# Side-chain changes in a minibinder for a DUF600 protein

The target was a DUF600 domain-containing protein from Oceanospirillales.

Target sequence: MNYSKDELMQCICESMADSLPSNWQSAYMQASISGNELDANFRYTDSETETEKPFQPDNCIAPMNAAKELQALMKAEGNTWNTVTVRITSDGKFEVFTQ

Starting binder sequence: QEEEEEEEEEEERFIQQLFLEIDGEERKYKLIIRMDEDKVILRLIDEDGELVDELELPRNAPIAKLVFPIDENGEKFLEIPIKLQ

Modelled complex:
């Protein structure tokens, strides 16, 4: 399976968006990869209260696996990181932060 | 006996931090998913490090349902479906 960075990002973003309640304004996945282990956290901002709440994607394996593949692909391009945050907003934009 | 294959871990491990609101409190659990070619194993760990639920399913299972107690007396349970595809 040879997905591009854009395709992997779309998988992550769609996994979050498909699982969010209708009153969301932004959401993110923060994943940390150490060795063969990936640790992920999913949170969103409620559009009515403007407070941050946890959520779980319906299929958590898909976005976490996409993040592992993204790390491997970016490492092969010379960009190594251990932590990624993928953030989406309800207007259809996304941002990626690596560290 | 000429060849020795050193079996390293050939499994994928995923950990999801689960923050659940239970009785007005946010409780943290750790969902550990281990998968290889044949199977997927899900383990749910509470914040004290105790195993509160465990499932082993075929790798192609579409969904897992975790069911675990959320009170001291074991009278209340929470069910969490996890899609595996």
């Amino acid at each position: 399976m040879n997905y591009s960075k854009d395709e992997l990002m779309q998988c992550i973003c769609e996994s979050m968006a498909d699982s969010l309640p209708s009153n969301w304004q932004s959401a993110y996945m923060q994943a940390s990869i150490s060795g063969n282990e990936l640790d992920a956290n999913f949170r969103y901002t409620d559009s009515e209260t403007e407070t941050e709440k946890p959520f779980q994607p319906d299929n958590c394996i898909a976005p976490m696996n996409a993040a592992k593949e993204l790390q491997a692909l970016m490492k092969a391009e010379g960009n190594t990181w251990n932590t990624v945050t993928v953030r989406i907003t309800s207007d259809g934009k996304f941002e990626v932060f690596t560290q | 006996q000429e060849e020795e294959e050193e079996e390293e871990e050939e499994e994928e491990r995923f950990i999801q931090q689960l923050f659940l609101e239970i009785d007005g409190e946010e409780r943290k659990y750790k969902l550990i998913i281990r998968m290889d070619e044949d199977k997927v194993i899900l383990r749910l760990i509470d914040e004290d490090g105790e195993l509160v639920d465990e499932l082993e399913l075929p790798r192609n299972a579409p969904i897992a349902k975790l069911v675990f107690p959320i009170d001291e007396n074991g009278e209340k349970f929470l069910e969490i479906p996890i899609k595996l595809q």

All structures and changes in binding described here were predicted by computer, not measured.

## 1. R13L and I82V

With R13L and I82V, predicted affinity held level, so the starting binder stayed. In the binder's first strand, Leu13 kept arginine's backbone hydrogen bonding to target Leu38, added backbone pairing with Asn36 and lay against Glu37. Such pairing uses main-chain atoms, which may explain the tolerance. In the sixth strand, binder residue 82 only grazed target Asp58 and Cys60 as either isoleucine or valine.

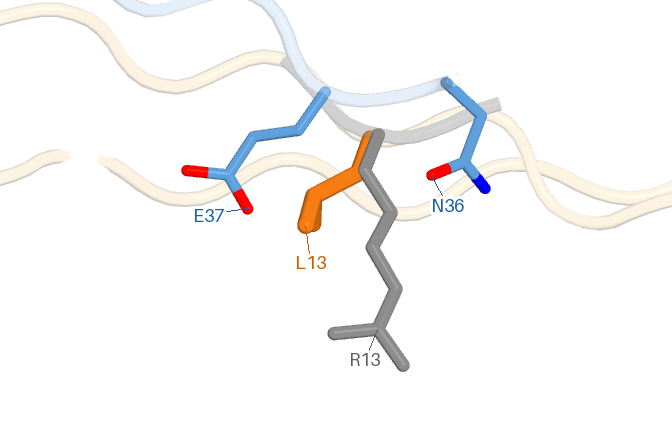
R13L near target Asn36 and Glu37, with the old side chain in gray, the new one in orange and target residues in blue. These views use one predicted model apiece and draw its polar contacts as dashes; some don't hold up in repeat predictions, and the text doesn't count them.

## 2. I33Q

I33Q came out behind the starting design in the prediction. Ile33, in the binder's second strand, had rested against Ile61 in a target helix. The variant could not be placed reliably, but a polar amide is plausibly a poor partner for that hydrophobic side chain.

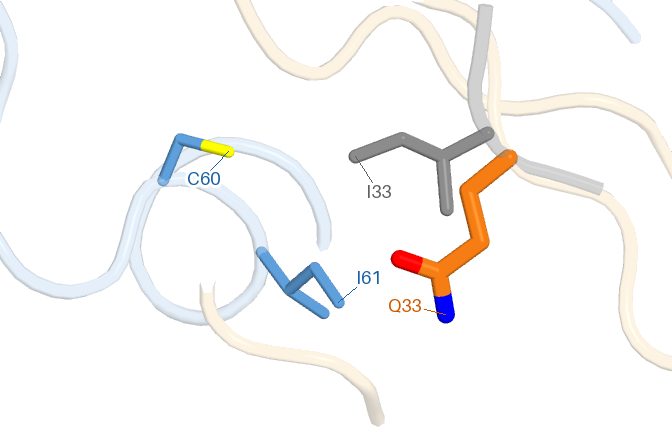
I33Q near target Cys60 and Ile61, with the variant laid onto the earlier design's pose.

## 3. E12K and Q16V

Predicted affinity rose with E12K and Q16V, making this the best design so far. Both positions lay in the binder's first strand. Glu12 had only brushed target Asn65 and Lys68, whereas Lys12 hydrogen-bonded to Asn65. Val16 kept glutamine's contact with target Cys60 but not with Phe42, and binder Phe14 traded contact with target Lys68 for Leu38.

Removing an acid near Lys68 could have helped, as could putting a nonpolar, strand-favoring valine beside Cys60. Neither change was tested alone.

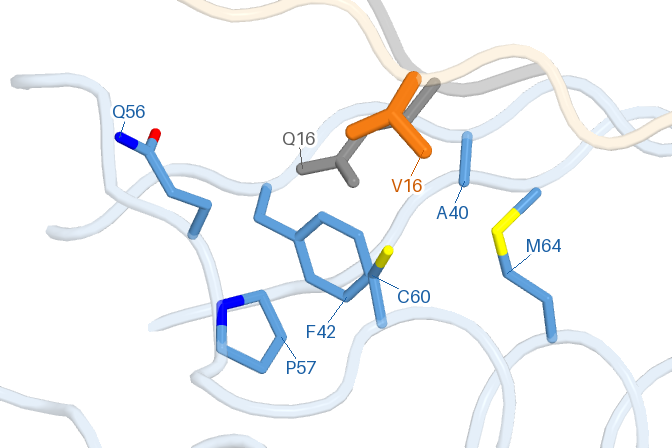
Q16V among target Ala40, Phe42, Gln56, Pro57, Cys60 and Met64.

## 4. L84R

L84R scored far below the best design so far. Leu84, in the binder's terminal loop, had made only glancing contact with target Ile61, and the variant's binding position was uncertain. So light a contact does not explain the size of the drop. Perhaps the leucine supported the binder's own fold.

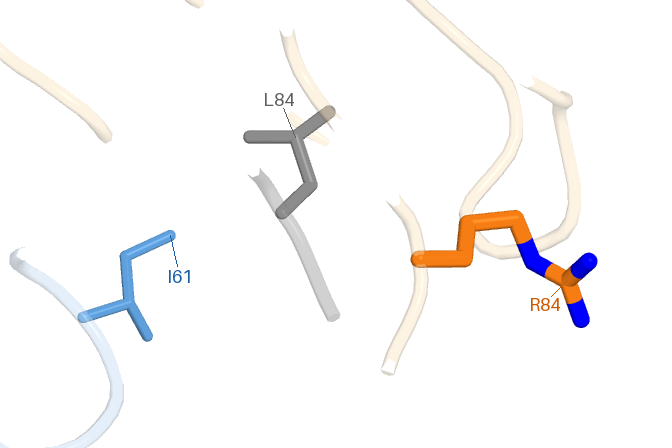
L84R near target Ile61, with the variant laid onto the earlier design's pose.

## 5. F19L

F19L left predicted affinity essentially unchanged and was not kept. In the binder's first strand, leucine sat against target Pro54 as phenylalanine had, while binder Val16 picked up contact with target Met64. The proline apparently did not need an aromatic partner.

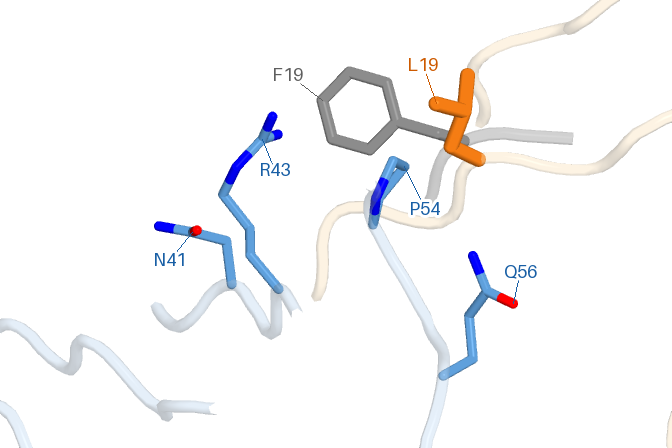
F19L with target Asn41, Arg43, Pro54 and Gln56.

## 6. F14N

Predicted affinity fell with F14N. The ring of binder Phe14 had reached from the first strand to target Leu38, Ile61, Met64 and Asn65. No dependable pose emerged for the variant, but a small, polar asparagine would be expected to cover this largely hydrophobic patch poorly.

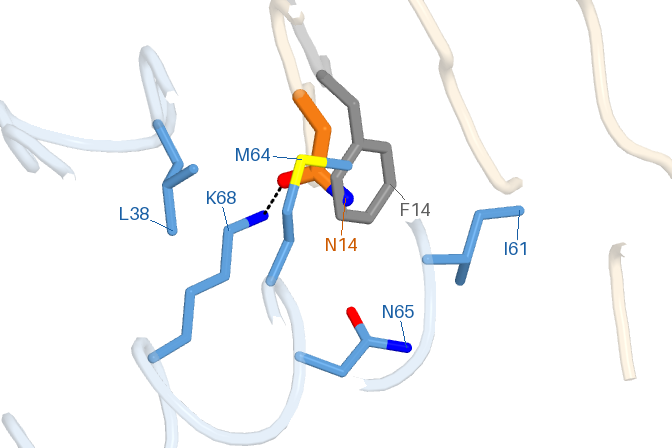
F14N among target Leu38, Ile61, Met64, Asn65 and Lys68.

## 7. I15E and L20Y

The variant with I15E and L20Y scored about level with the best design so far and was set aside. Binder Ile15 had lain against target Glu37 and Asp39. Glu15 kept the backbone pairing with target Leu38 and Ala40 but brought a negative charge close to both acids. Further along the strand, Tyr20 reached target Gln56, where leucine had had no lasting contact.

Binder Gln17 lost its hydrogen bond to target Asp39, Phe14 lost contact with Ile61, and Val16 shifted from Cys60 to Phe42 and Met64. Gains may have offset the charge repulsion, so this did not show that Glu15 alone was harmless.

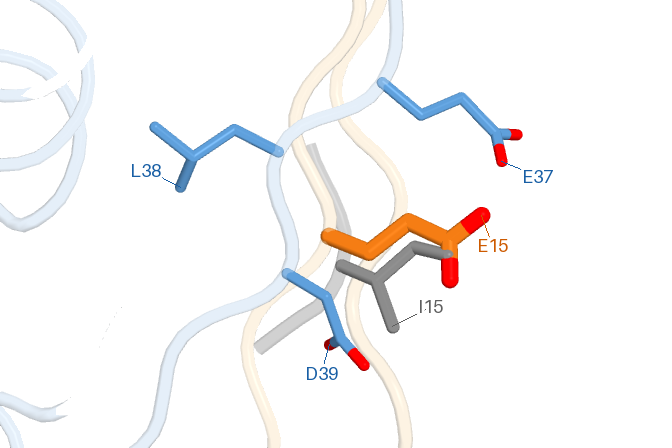
I15E beside target Glu37, Leu38 and Asp39.

## 8. K83Q and Q85E

Together, K83Q and Q85E made little difference to predicted affinity, and neither was retained. In the binder's sixth strand, Gln83 preserved lysine's backbone pairing with target Asp58 and its contact with Asn59, but no longer packed against Asp58. At the binder's tip, Glu85 lost the backbone hydrogen bond that glutamine had made to target Asn59. The lost contacts seemed dispensable.

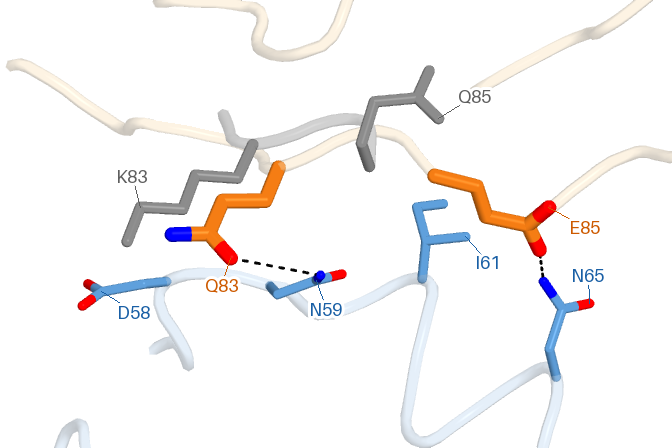
K83Q and Q85E with target Asp58, Asn59, Ile61 and Asn65.

## 9. Q17H

Q17H came out ahead in the prediction and became the best design so far. Gln17, in the binder's first strand, had hydrogen-bonded to target Asp39 and paired with the backbone of Ala40. Histidine kept the Asp39 bond, leaned on Asn41 and made a backbone hydrogen bond to Gln56 in place of the Ala40 pairing. Its ring can donate a hydrogen bond while offering a flat packing surface, which may have suited this polar stretch.

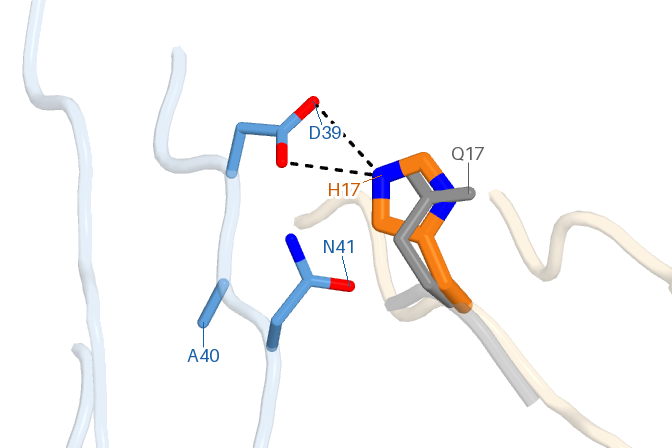
Q17H beside target Asp39, Ala40 and Asn41.

## 10. K12H and R13L

Combining K12H with R13L lowered predicted affinity. Binder residue 12 switched its hydrogen bond from target Asn65 to Lys68. In the best design so far, Arg13 formed a salt bridge with target Glu37; leucine kept the packing and backbone pairing but could not replace that bridge.

R13L had been tolerated in the first variant, though the starting design lacked the bridge. Either change, or both, could therefore have caused this drop.

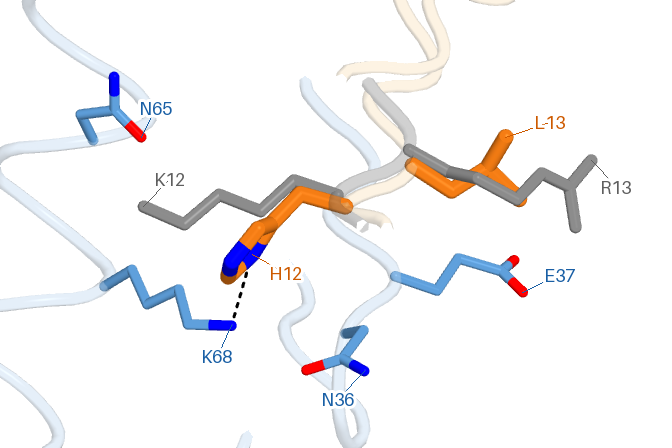
R13L and K12H with target Asn36, Glu37, Asn65 and Lys68.

## 11. F19W

Predicted affinity stayed about the same with F19W, so the binder kept Phe19. The larger ring maintained contact with target Pro54 and extended to Arg43. Extra aromatic surface seemed to add little here.

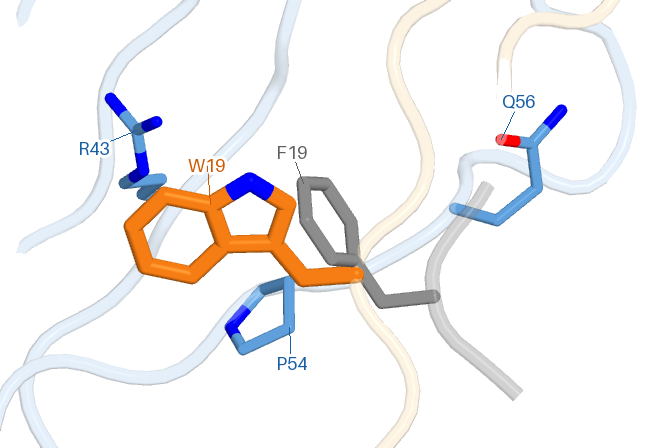
F19W near target Arg43, Pro54 and Gln56.

## 12. E2W

E2W came out neither ahead nor behind in the prediction and was dropped. Position 2, in the binder's opening loop, had no persistent contact with the target as either glutamate or tryptophan.

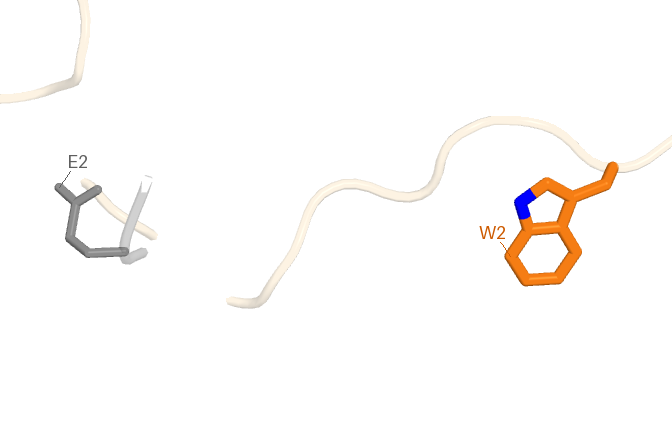
E2W with the old binder laid onto the new pose, and no target residue close enough to draw.

## 13. H17L and K83N

The pair H17L and K83N scored below the best design so far. Binder Leu17 paired with the backbone of target Ala40 but gave up histidine's interactions with Asp39, Asn41 and Gln56. Binder Asn83 kept the backbone pairing with target Asp58 and contact with Asn59, losing the packing against Asp58.

Gln83 had lost the same packing without an evident penalty. That made leucine's inability to hydrogen-bond to Asp39 the likelier cause, though this variant did not isolate it.

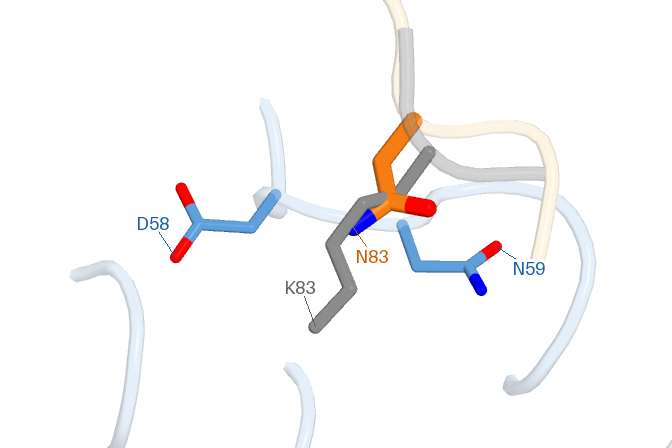
K83N beside target Asp58 and Asn59.

## 14. F19E

F19E raised predicted affinity and gave a new best design so far. Binder Glu19 still rested on target Pro54 and added a salt bridge to Arg43. Elsewhere, binder Lys12 gained contact with target Asn36 and Lys68. Phenylalanine, leucine and tryptophan had all touched the proline and performed alike, so the gain probably came from complementing the arginine's charge.

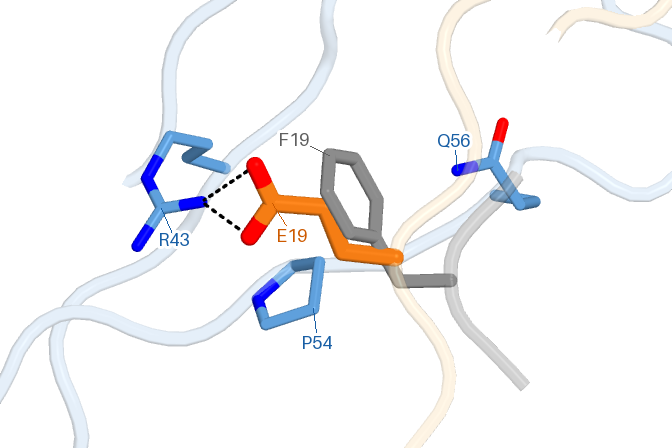
F19E with target Arg43, Pro54 and Gln56.

## 15. M35V and L84S

Predicted affinity fell sharply with M35V and L84S. Met35, in the binder's second strand, had reached target Ile61, and the shorter valine did not. Binder Lys83 lost its backbone pairing and packing with target Asp58, while Pro81 came against Asp58 and Asn59. Binder Lys12 also lost contact with target Asn36, and His17 touched Asn41.

Residue 84 had no sustained target contact before or after. Still, both variants replacing Leu84 fared very poorly, hinting at a structural role. Its share of this loss could not be separated from that of Met35.

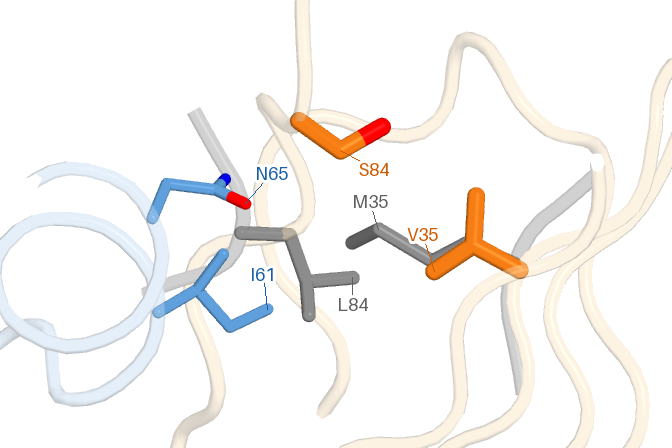
M35V and L84S near target Ile61 and Asn65.

## 16. L18I and D38R

With L18I and D38R, the variant came out ahead in the prediction, and both changes were kept. In the binder's first strand, Ile18 lay against target Gln56 just as leucine had. Binder residue 38, in a loop, made no lasting target contact in either form.

The contacts did not explain the gain. Isoleucine's preference for strands may have helped, or arginine may have eased repulsion between an acidic binder and an acidic target.

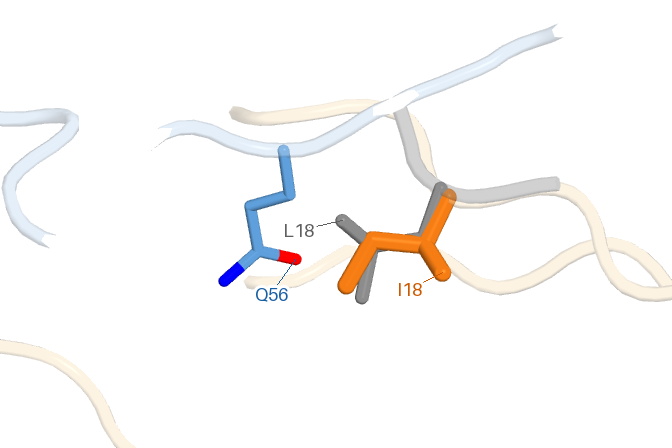
L18I beside target Gln56.

## The final design and what the target wants

This last variant was the best overall, carrying E12K, Q16V, Q17H, L18I, F19E and D38R. It scored far above the starting design, with a confidently predicted interface.

Final binder sequence: QEEEEEEEEEEKRFIVHIELEIDGEERKYKLIIRMDERKVILRLIDEDGELVDELELPRNAPIAKLVFPIDENGEKFLEIPIKLQ

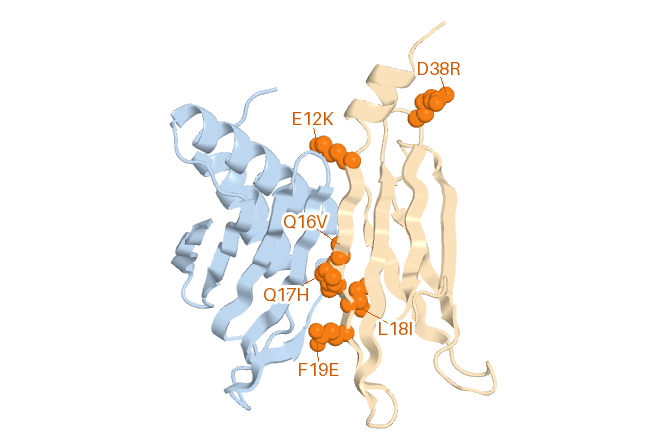
The final complex, with the target in pale blue, the binder in pale orange and side chains that differ from the start as orange spheres.

The predictions favored a binder strand paired with the target backbone at Asn36, Leu38 and Ala40, here through binder residues 13, 15 and 17. A separate backbone anchor joined binder residue 83 to target Asp58. Nonpolar side chains covered the hydrophobic face: binder Phe14 on target Leu38, Ile61 and Met64, Val16 on Phe42, Cys60 and Met64, and Ile33 and Met35 on Ile61.

Around that core, the predictions favored polar partners matched to the target. The clearest cases were binder His17 for target Asp39 and Glu19 for Arg43. Support for Lys12 at target Asn65 and Arg13 at Glu37 came only from paired changes.

They argued against polar replacements for binder Phe14 or Ile33 and against disturbing Leu84, despite its minimal target contact. Shortening Met35 and making position 17 nonpolar were also suspect, while added bulk at positions 2 and 19 brought no predicted benefit.